# An antibody Fv against PurS

Our target is phosphoribosylformylglycinamidine synthase subunit PurS, from Pyrodictiaceae.

Target sequence: MPRHRVLVIVTYKPSARDPEGETLAAELRRLGYTWVQGIRAGKAFIVEVEAETREEAEKLVKEMAHETRLFNPAVHTLLVIPLA

Starting Fv, with each chain numbered sequentially: VH: QVQLLESGGKLVKPGGSLRLSCAASGFTFSNYNMIWIRQAPGKGLEWISYIDHKGRVRIYADSLMGRFTISRDNAKNSLYLQMNSLRTEDTAVYYCARISRDYSKDTDDSGAYEHWGQGTLVTVSS VL: DIVMTQSPLSLPVTPGEPASISCRSSQSLLYSDGKSYLEWYLQKPGQSPQLLIYLVSNRLSGVPDRFSGSGSGTDFTLKISRVEAEDAGVYYCMQGSQMPPTFGGGTKVEIK

This is the structural model for those sequences.
Amino acid sequence: MPRHRVLVIVTYKPSARDPEGETLAAELRRLGYTWVQGIRAGKAFIVEVEAETREEAEKLVKEMAHETRLFNPAVHTLLVIPLA
Amino acid sequence: QVQLLESGGKLVKPGGSLRLSCAASGFTFSNYNMIWIRQAPGKGLEWISYIDHKGRVRIYADSLMGRFTISRDNAKNSLYLQMNSLRTEDTAVYYCARISRDYSKDTDDSGAYEHWGQGTLVTVSS
Amino acid sequence: DIVMTQSPLSLPVTPGEPASISCRSSQSLLYSDGKSYLEWYLQKPGQSPQLLIYLVSNRLSGVPDRFSGSGSGTDFTLKISRVEAEDAGVYYCMQGSQMPPTFGGGTKVEIK
Repeated sequence: MPRHRVLVIVTYKPSARDPEGETLAAELRRLGYTWVQGIRAGKAFIVEVEAETREEAEKLVKEMAHETRLFNPAVHTLLVIPLA
Repeated sequence: QVQLLESGGKLVKPGGSLRLSCAASGFTFSNYNMIWIRQAPGKGLEWISYIDHKGRVRIYADSLMGRFTISRDNAKNSLYLQMNSLRTEDTAVYYCARISRDYSKDTDDSGAYEHWGQGTLVTVSS
Repeated sequence: DIVMTQSPLSLPVTPGEPASISCRSSQSLLYSDGKSYLEWYLQKPGQSPQLLIYLVSNRLSGVPDRFSGSGSGTDFTLKISRVEAEDAGVYYCMQGSQMPPTFGGGTKVEIK
């Protein structure tokens, strides 16, 4: 089967506070980067997946993310990005 | 009787490579997800890698920095950990463990680690 | 990563007396399914870890009823109602609510 690498990014939902992102944005603005309006911090995983198609690989990663609790759907959002 | 038995741990020099094996018996190996966990001497436990029951999805701890590869051979009831570019901080007892979910059954499950192997010691030293 | 903090680090206990071990997480362990994936393991000297408690309070089959788990959110406790000599070892809490799974630093229970 073809092997895929998939980037999975976990961040807090827009409605949730992100203290790390807030602190970083404030520090950057203090240093003069005043065009920074906000930062969202998160965690990334690179997942290796054997699947026939890219679409199957994305489906497997989304299923695995729930099964392994890679993110908590109550408070997080998940971004799945296939890599080469 | 569920049994997991690790092997292959030995003394290696920094920069070296080593392959660990975990032999499974007493259950249908291909129905279970598997993990590797390590414990440095006198230290706590660290999860290091996961592989799903079909061997299609693999996840690694960030601390490994791409140096380790988990694999399985369901026909041989065996789990493997290929370790490359070994460092002194990789010195540990390495355990394999079975995640409790049984994919032959349609049941809710805790995902706990009920069954562990005995461990195999890897020593990385000059 | 969710940091798991145990206290005390060492717990000398007279046989027959109770023992209590605390585990705190850096984030809530409450998952979207209403469960908290908090487990307790015992590692006896020279042995691999063995599961005692899963999902905060469920004893694994074969674990004596003197062991009980409780807690919610970020605060969890393992209690041993009457410690026996065979209970000596290092106790670890572990969270499985968010990948990667992470372990507490351990609590060494010693029989005086």

Every structure and outcome we discuss comes from computation, with nothing measured at the bench.

## CDR-H2 and the target's strand edge

We begin with VH R58L. VH Arg58 pairs its backbone with the target's Glu48 and forms a salt bridge with Glu50, though it also lies near the positive Arg3. The predicted verdict is a severely impaired binder, with no reliable placement on the target. Leucine cannot make the salt bridge, which probably matters more than relieving the repulsion.

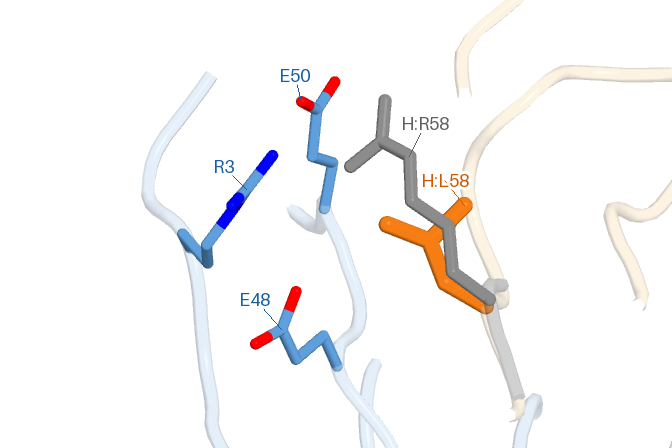
VH R58L beside the target's Arg3, Glu48 and Glu50, with the old side chain gray, the new one orange and target residues blue. Only one of the repeated predictions is pictured each time, with dashes for its possible hydrogen bonds; the text counts only contacts that most of the models share.

Next comes VH Y50E with VL S97R. VH Tyr50 rests on the target's Thr68, while VL Ser97 grazes Arg69. Predicted affinity is far lower than for the starting design, and the model finds no convincing complex. Trading a packed ring for a charge could be costly, as could placing two arginines together.

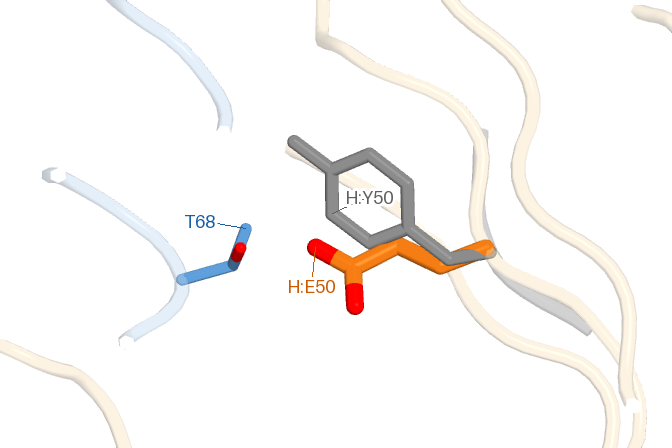
VH Y50E beside the target's Thr68.

Now take VH R56E with VL S32G. VH Arg56 touches the target's Met1, hydrogen-bonds to the Glu50 backbone and forms a salt bridge with Glu56. VL Ser32 lies against the target's Pro73 and Ala74, its backbone bonded to Asn72. Together these mutations yield a much looser predicted binder, without a dependable pose. Reversing the charge opposite an acidic patch is a plausible cause, but glycine also removes packing.

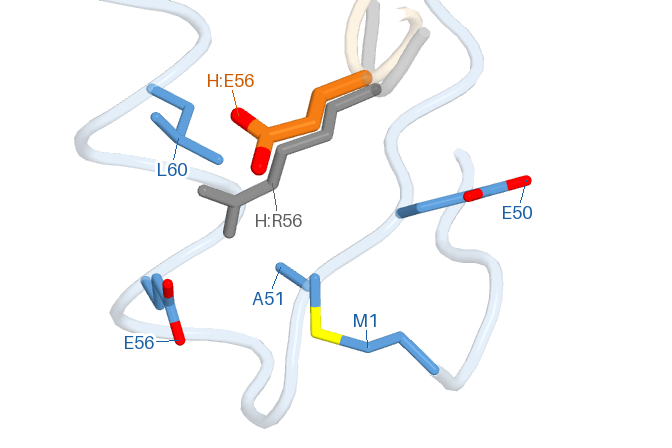
VH R56E with the target's Met1, Glu50, Ala51, Glu56 and Leu60.

## Around the target's Arg69 loop

Here we examine VL L30I/M99F. VL Leu30 makes a backbone hydrogen bond to the target's Asn72. VL Met99 nestles against the target's Phe45, Thr68 and Leu70 and pairs backbones with Arg69. Predicted binding is enhanced, and this candidate becomes the best design so far. The new residues keep the same partners. A rigid aromatic ring may fill that largely hydrophobic site better, although we cannot separate the two mutations.

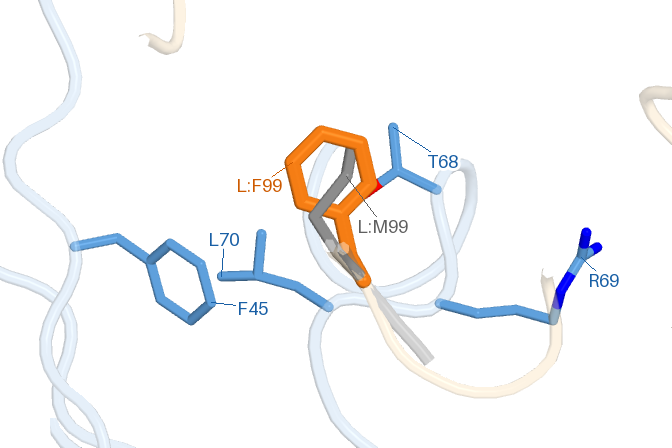
VL M99F among the target's Phe45, Thr68, Arg69 and Leu70.

On that background, we try VH R58L with VL S97T, replacing the arginine that bridges to the target's Glu50 and the serine that brushes Arg69. Set against the best design so far, this is a weaker predicted binder. VH Leu58 keeps the backbone bond to the target's Glu48 and packs against it, while VL Thr97 only skims Arg69 and Asn72. The missing salt bridge is again a likely cost.

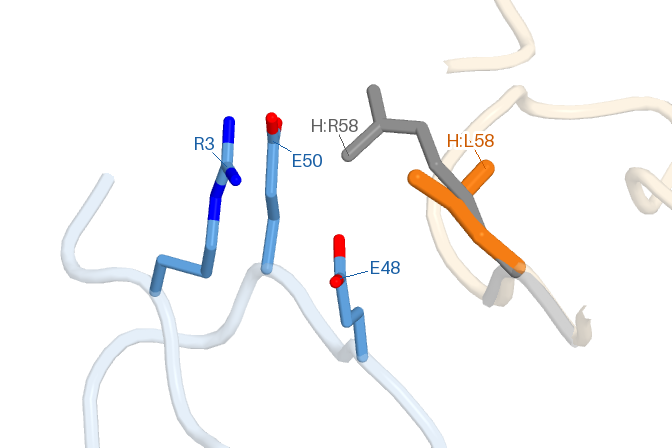
VH R58L near the target's Arg3, Glu48 and Glu50.

Consider VL Y31W/Y37D. VL Tyr31 lies across the target's Arg69, Asn72 and Pro73 and hydrogen-bonds to the Phe71 backbone. VL Tyr37 also leans on Arg69. The computed effect is strongly unfavorable, leaving no trustworthy pose. Tryptophan lacks the hydroxyl and aspartate lacks the ring, so either could disturb the fit around this loop.

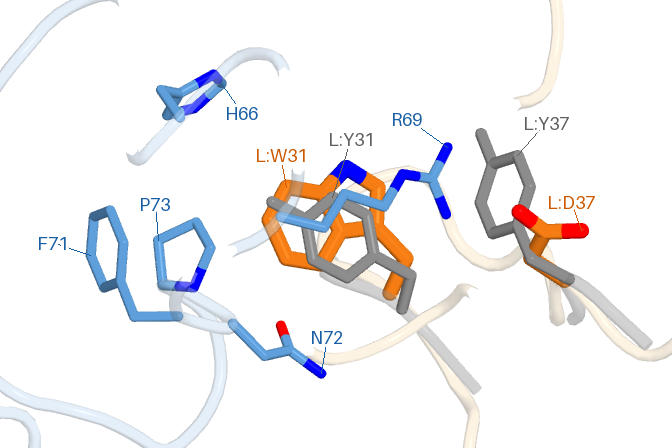
VL Y31W/Y37D with the target's His66, Arg69, Phe71, Asn72 and Pro73.

VL F99Q changes the ring lying against the target's Phe45, Thr68 and Leu70. The prediction is a badly impaired binder that cannot be placed with confidence. Because this mutation comes alone, we can infer that a polar amide suits this greasy site poorly.

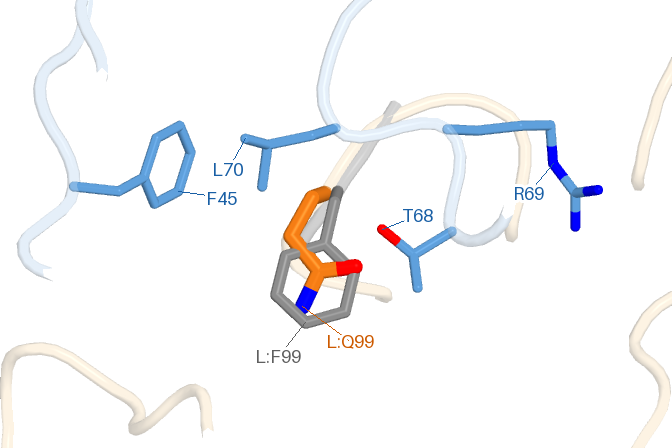
VL F99Q among the target's Phe45, Thr68, Arg69 and Leu70.

What about VL S97R by itself, where serine hardly reaches the target's Arg69? Predicted affinity is lower than for the best design so far. The arginine makes only glancing contact with the target's Arg69 and Asn72, so it may add bulk and repulsion for little return.

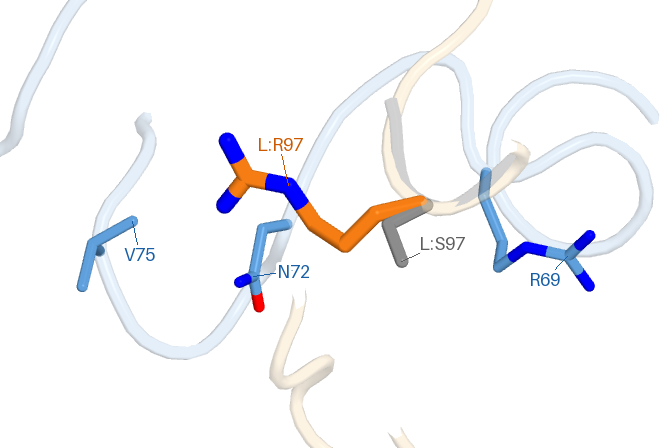
VL S97R near the target's Arg69, Asn72 and Val75.

Our next candidate combines VH Y50F with VL Y37E. VH Tyr50 now touches the target's Met64 as well as Thr68, and VL Tyr37 rests on Arg69. The pair yields a looser binder in the model. VH Phe50 retains only Thr68. VL Glu37 still packs on the target's Arg69 and, along with VL Asp33, forms a salt bridge to it, but VL Gly96 loses its backbone bond there. The added charge pairs apparently fail to repay the lost contacts.

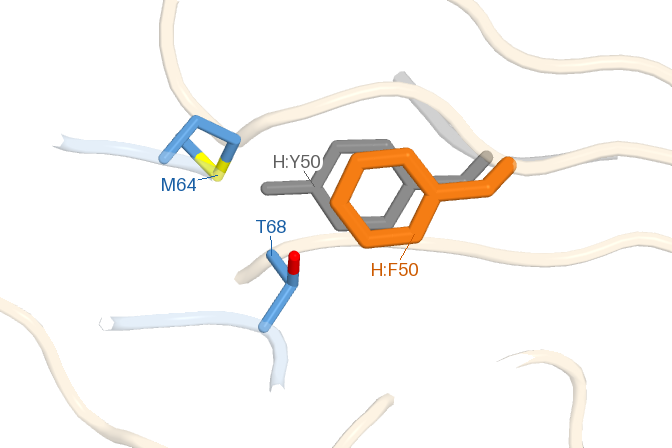
VH Y50F beside the target's Met64 and Thr68.

## The VH loops and their VL neighbors

We turn to VH G55A with VL S97A. VH Gly55 just brushes the target's Glu50, as VL Ser97 does Arg69. Predicted binding is sharply diminished, with no credible pose. Such light contacts don't explain this, though the glycine may permit a backbone turn that alanine resists.

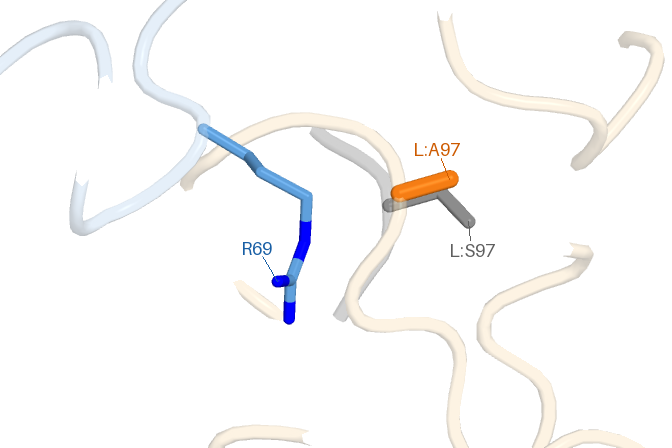
VL S97A beside the target's Arg69.

Then comes VH R56W with VL I30M. VH Arg56 engages the target's Met1, Glu50 and Glu56, and the VL Ile30 backbone bonds to Asn72. Compared with the best design so far, this is a far weaker predicted binder, lacking a reliable pose. Both replacements of VH Arg56 remove its positive charge, a plausible shared cause, but neither comes alone.

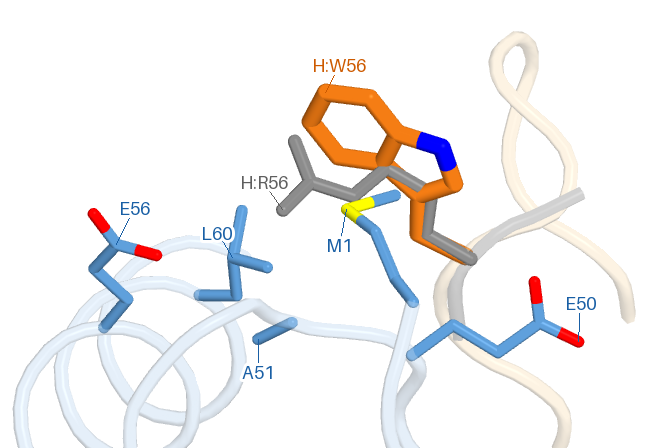
VH R56W with the target's Met1, Glu50, Ala51, Glu56 and Leu60.

Now we pair VH G111S with VL F99M. VH Gly111 has no consistent target contact, while VL Phe99 covers the target's Phe45, Thr68 and Leu70. The computed effect is roughly neutral, and we keep the best design so far. VH Ser111 gains a hydrogen bond to the target's Arg69. VL Met99 keeps its backbone bond there but packs only on Leu70, so a gain and a loss may cancel.

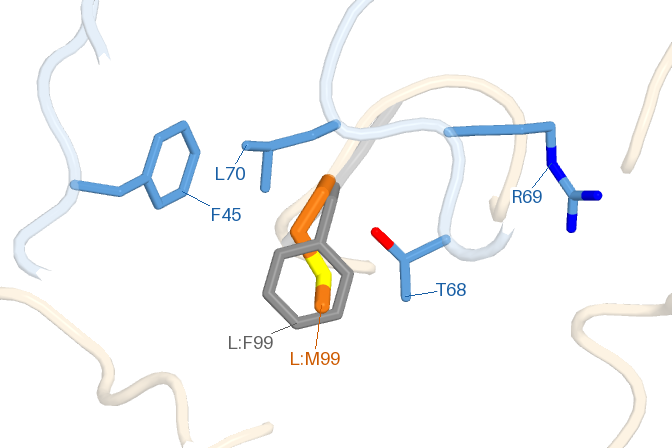
VL F99M among the target's Phe45, Thr68, Arg69 and Leu70.

VH A112P replaces a CDR-H3 alanine that makes no lasting contact with the target. The predicted verdict is an improved binder, and we carry it forward. Proline makes no lasting contact either, so contacts don't account for the gain. It may stiffen the loop in a useful shape.

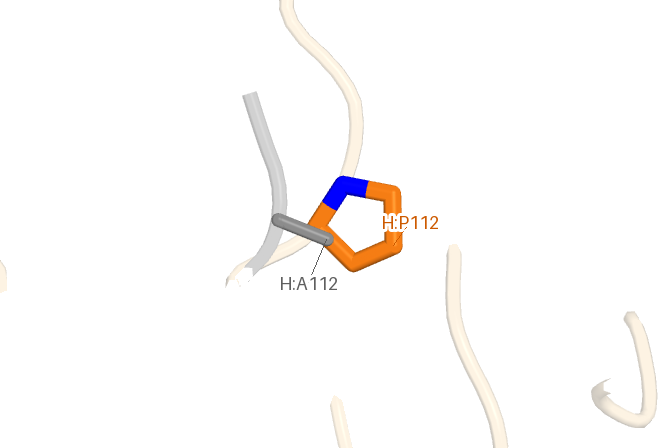
VH A112P, with no target residue near enough to draw.

Next is VH V57I/G111S. VH Val57 sits on the target's Met64, and VH Gly111 still lacks a steady partner. Predicted affinity is higher than for the best design so far, so both mutations stay. VH Ile57 reaches the target's Leu60 as well as Met64, while VH Ser111 shows no stable contact this time. Fuller hydrophobic packing against the helix is the likelier explanation, though it is not tested alone.

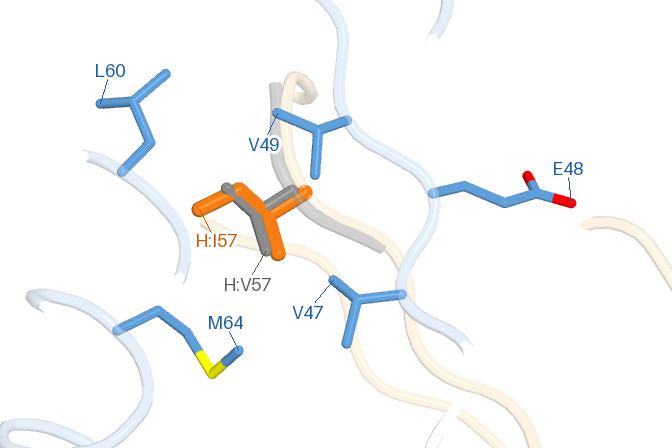
VH V57I with the target's Val47, Glu48, Val49, Leu60 and Met64.

## The VL side of Arg69

Take VL Y31K/S97R. VL Tyr31 spans the target's Arg69, Asn72 and Pro73 and bonds to the Phe71 backbone, while VL Ser97 sits at the fringe of Arg69. These mutations yield a far looser predicted binder, with no convincing pose. They remove a well-packed ring and put two positive charges near the target's arginine, and both changes probably hurt.

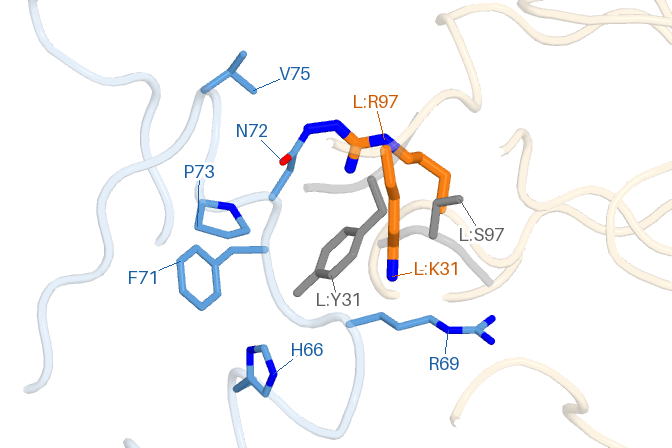
VL Y31K/S97R with the target's His66, Arg69, Phe71, Asn72, Pro73 and Val75.

Here we look at VL G96E, where the glycine backbone hydrogen-bonds to the target's Arg69. Predicted binding is diminished. Glutamate keeps that bond and adds a salt bridge, but VL Pro100 comes away from the target's Phe45. Accommodating the side chain may shift CDR-L3.

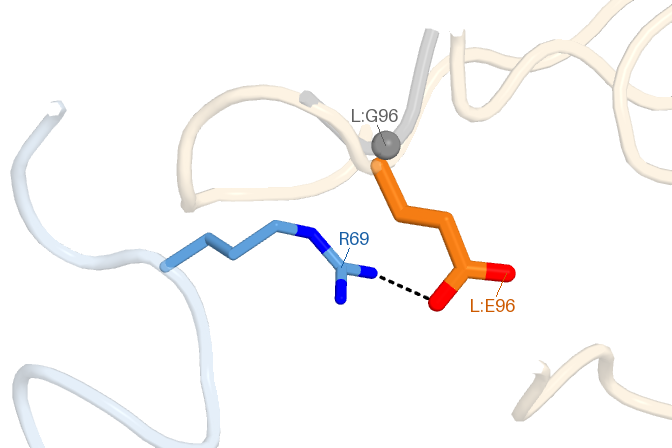
VL G96E beside the target's Arg69.

## What PurS wants from a binder

The best design overall carries VH V57I/G111S/A112P and VL L30I/M99F. It is predicted to bind far better than the start, with moderate confidence in the modelled interface.

Final sequence: VH: QVQLLESGGKLVKPGGSLRLSCAASGFTFSNYNMIWIRQAPGKGLEWISYIDHKGRIRIYADSLMGRFTISRDNAKNSLYLQMNSLRTEDTAVYYCARISRDYSKDTDDSSPYEHWGQGTLVTVSS VL: DIVMTQSPLSLPVTPGEPASISCRSSQSLIYSDGKSYLEWYLQKPGQSPQLLIYLVSNRLSGVPDRFSGSGSGTDFTLKISRVEAEDAGVYYCMQGSQFPPTFGGGTKVEIK

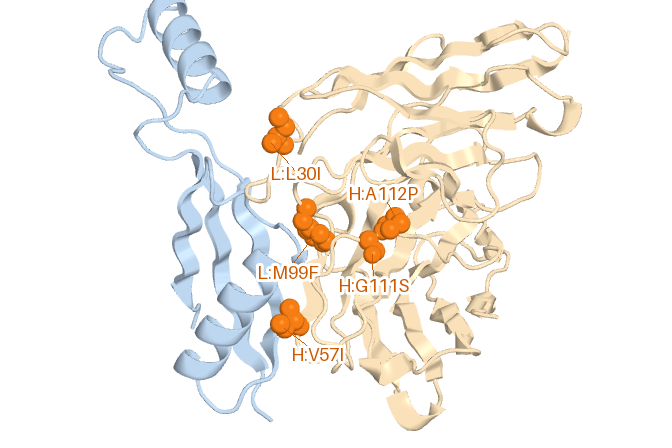
The final complex, with the target pale blue, the binder pale orange and side chains that differ from the start as orange spheres.

Along the target's strand edge, the predictions favor backbone pairing with Glu48 and Glu50, with arginines at VH 56 and 58 meeting its Glu56 and Glu50. Beside them, they favor hydrophobic packing, with VH Ile57 and Ile59 on the target's Met64 and VH Tyr50 on Thr68. Away from direct contact, they favor proline at VH 112.

Around the target's Arg69 loop, the predictions favor tyrosines at VL 31 and 37, backbone hydrogen bonds from VL 30, 32, 96 and 99, and a large nonpolar residue such as phenylalanine at VL 99. They argue against glutamine at VL 99, arginine at VL 97 and giving up the CDR-H2 arginines. They also caution against adding acids around the target's Arg69, since both candidates that gain salt bridges there lose other contacts and are predicted to bind less well.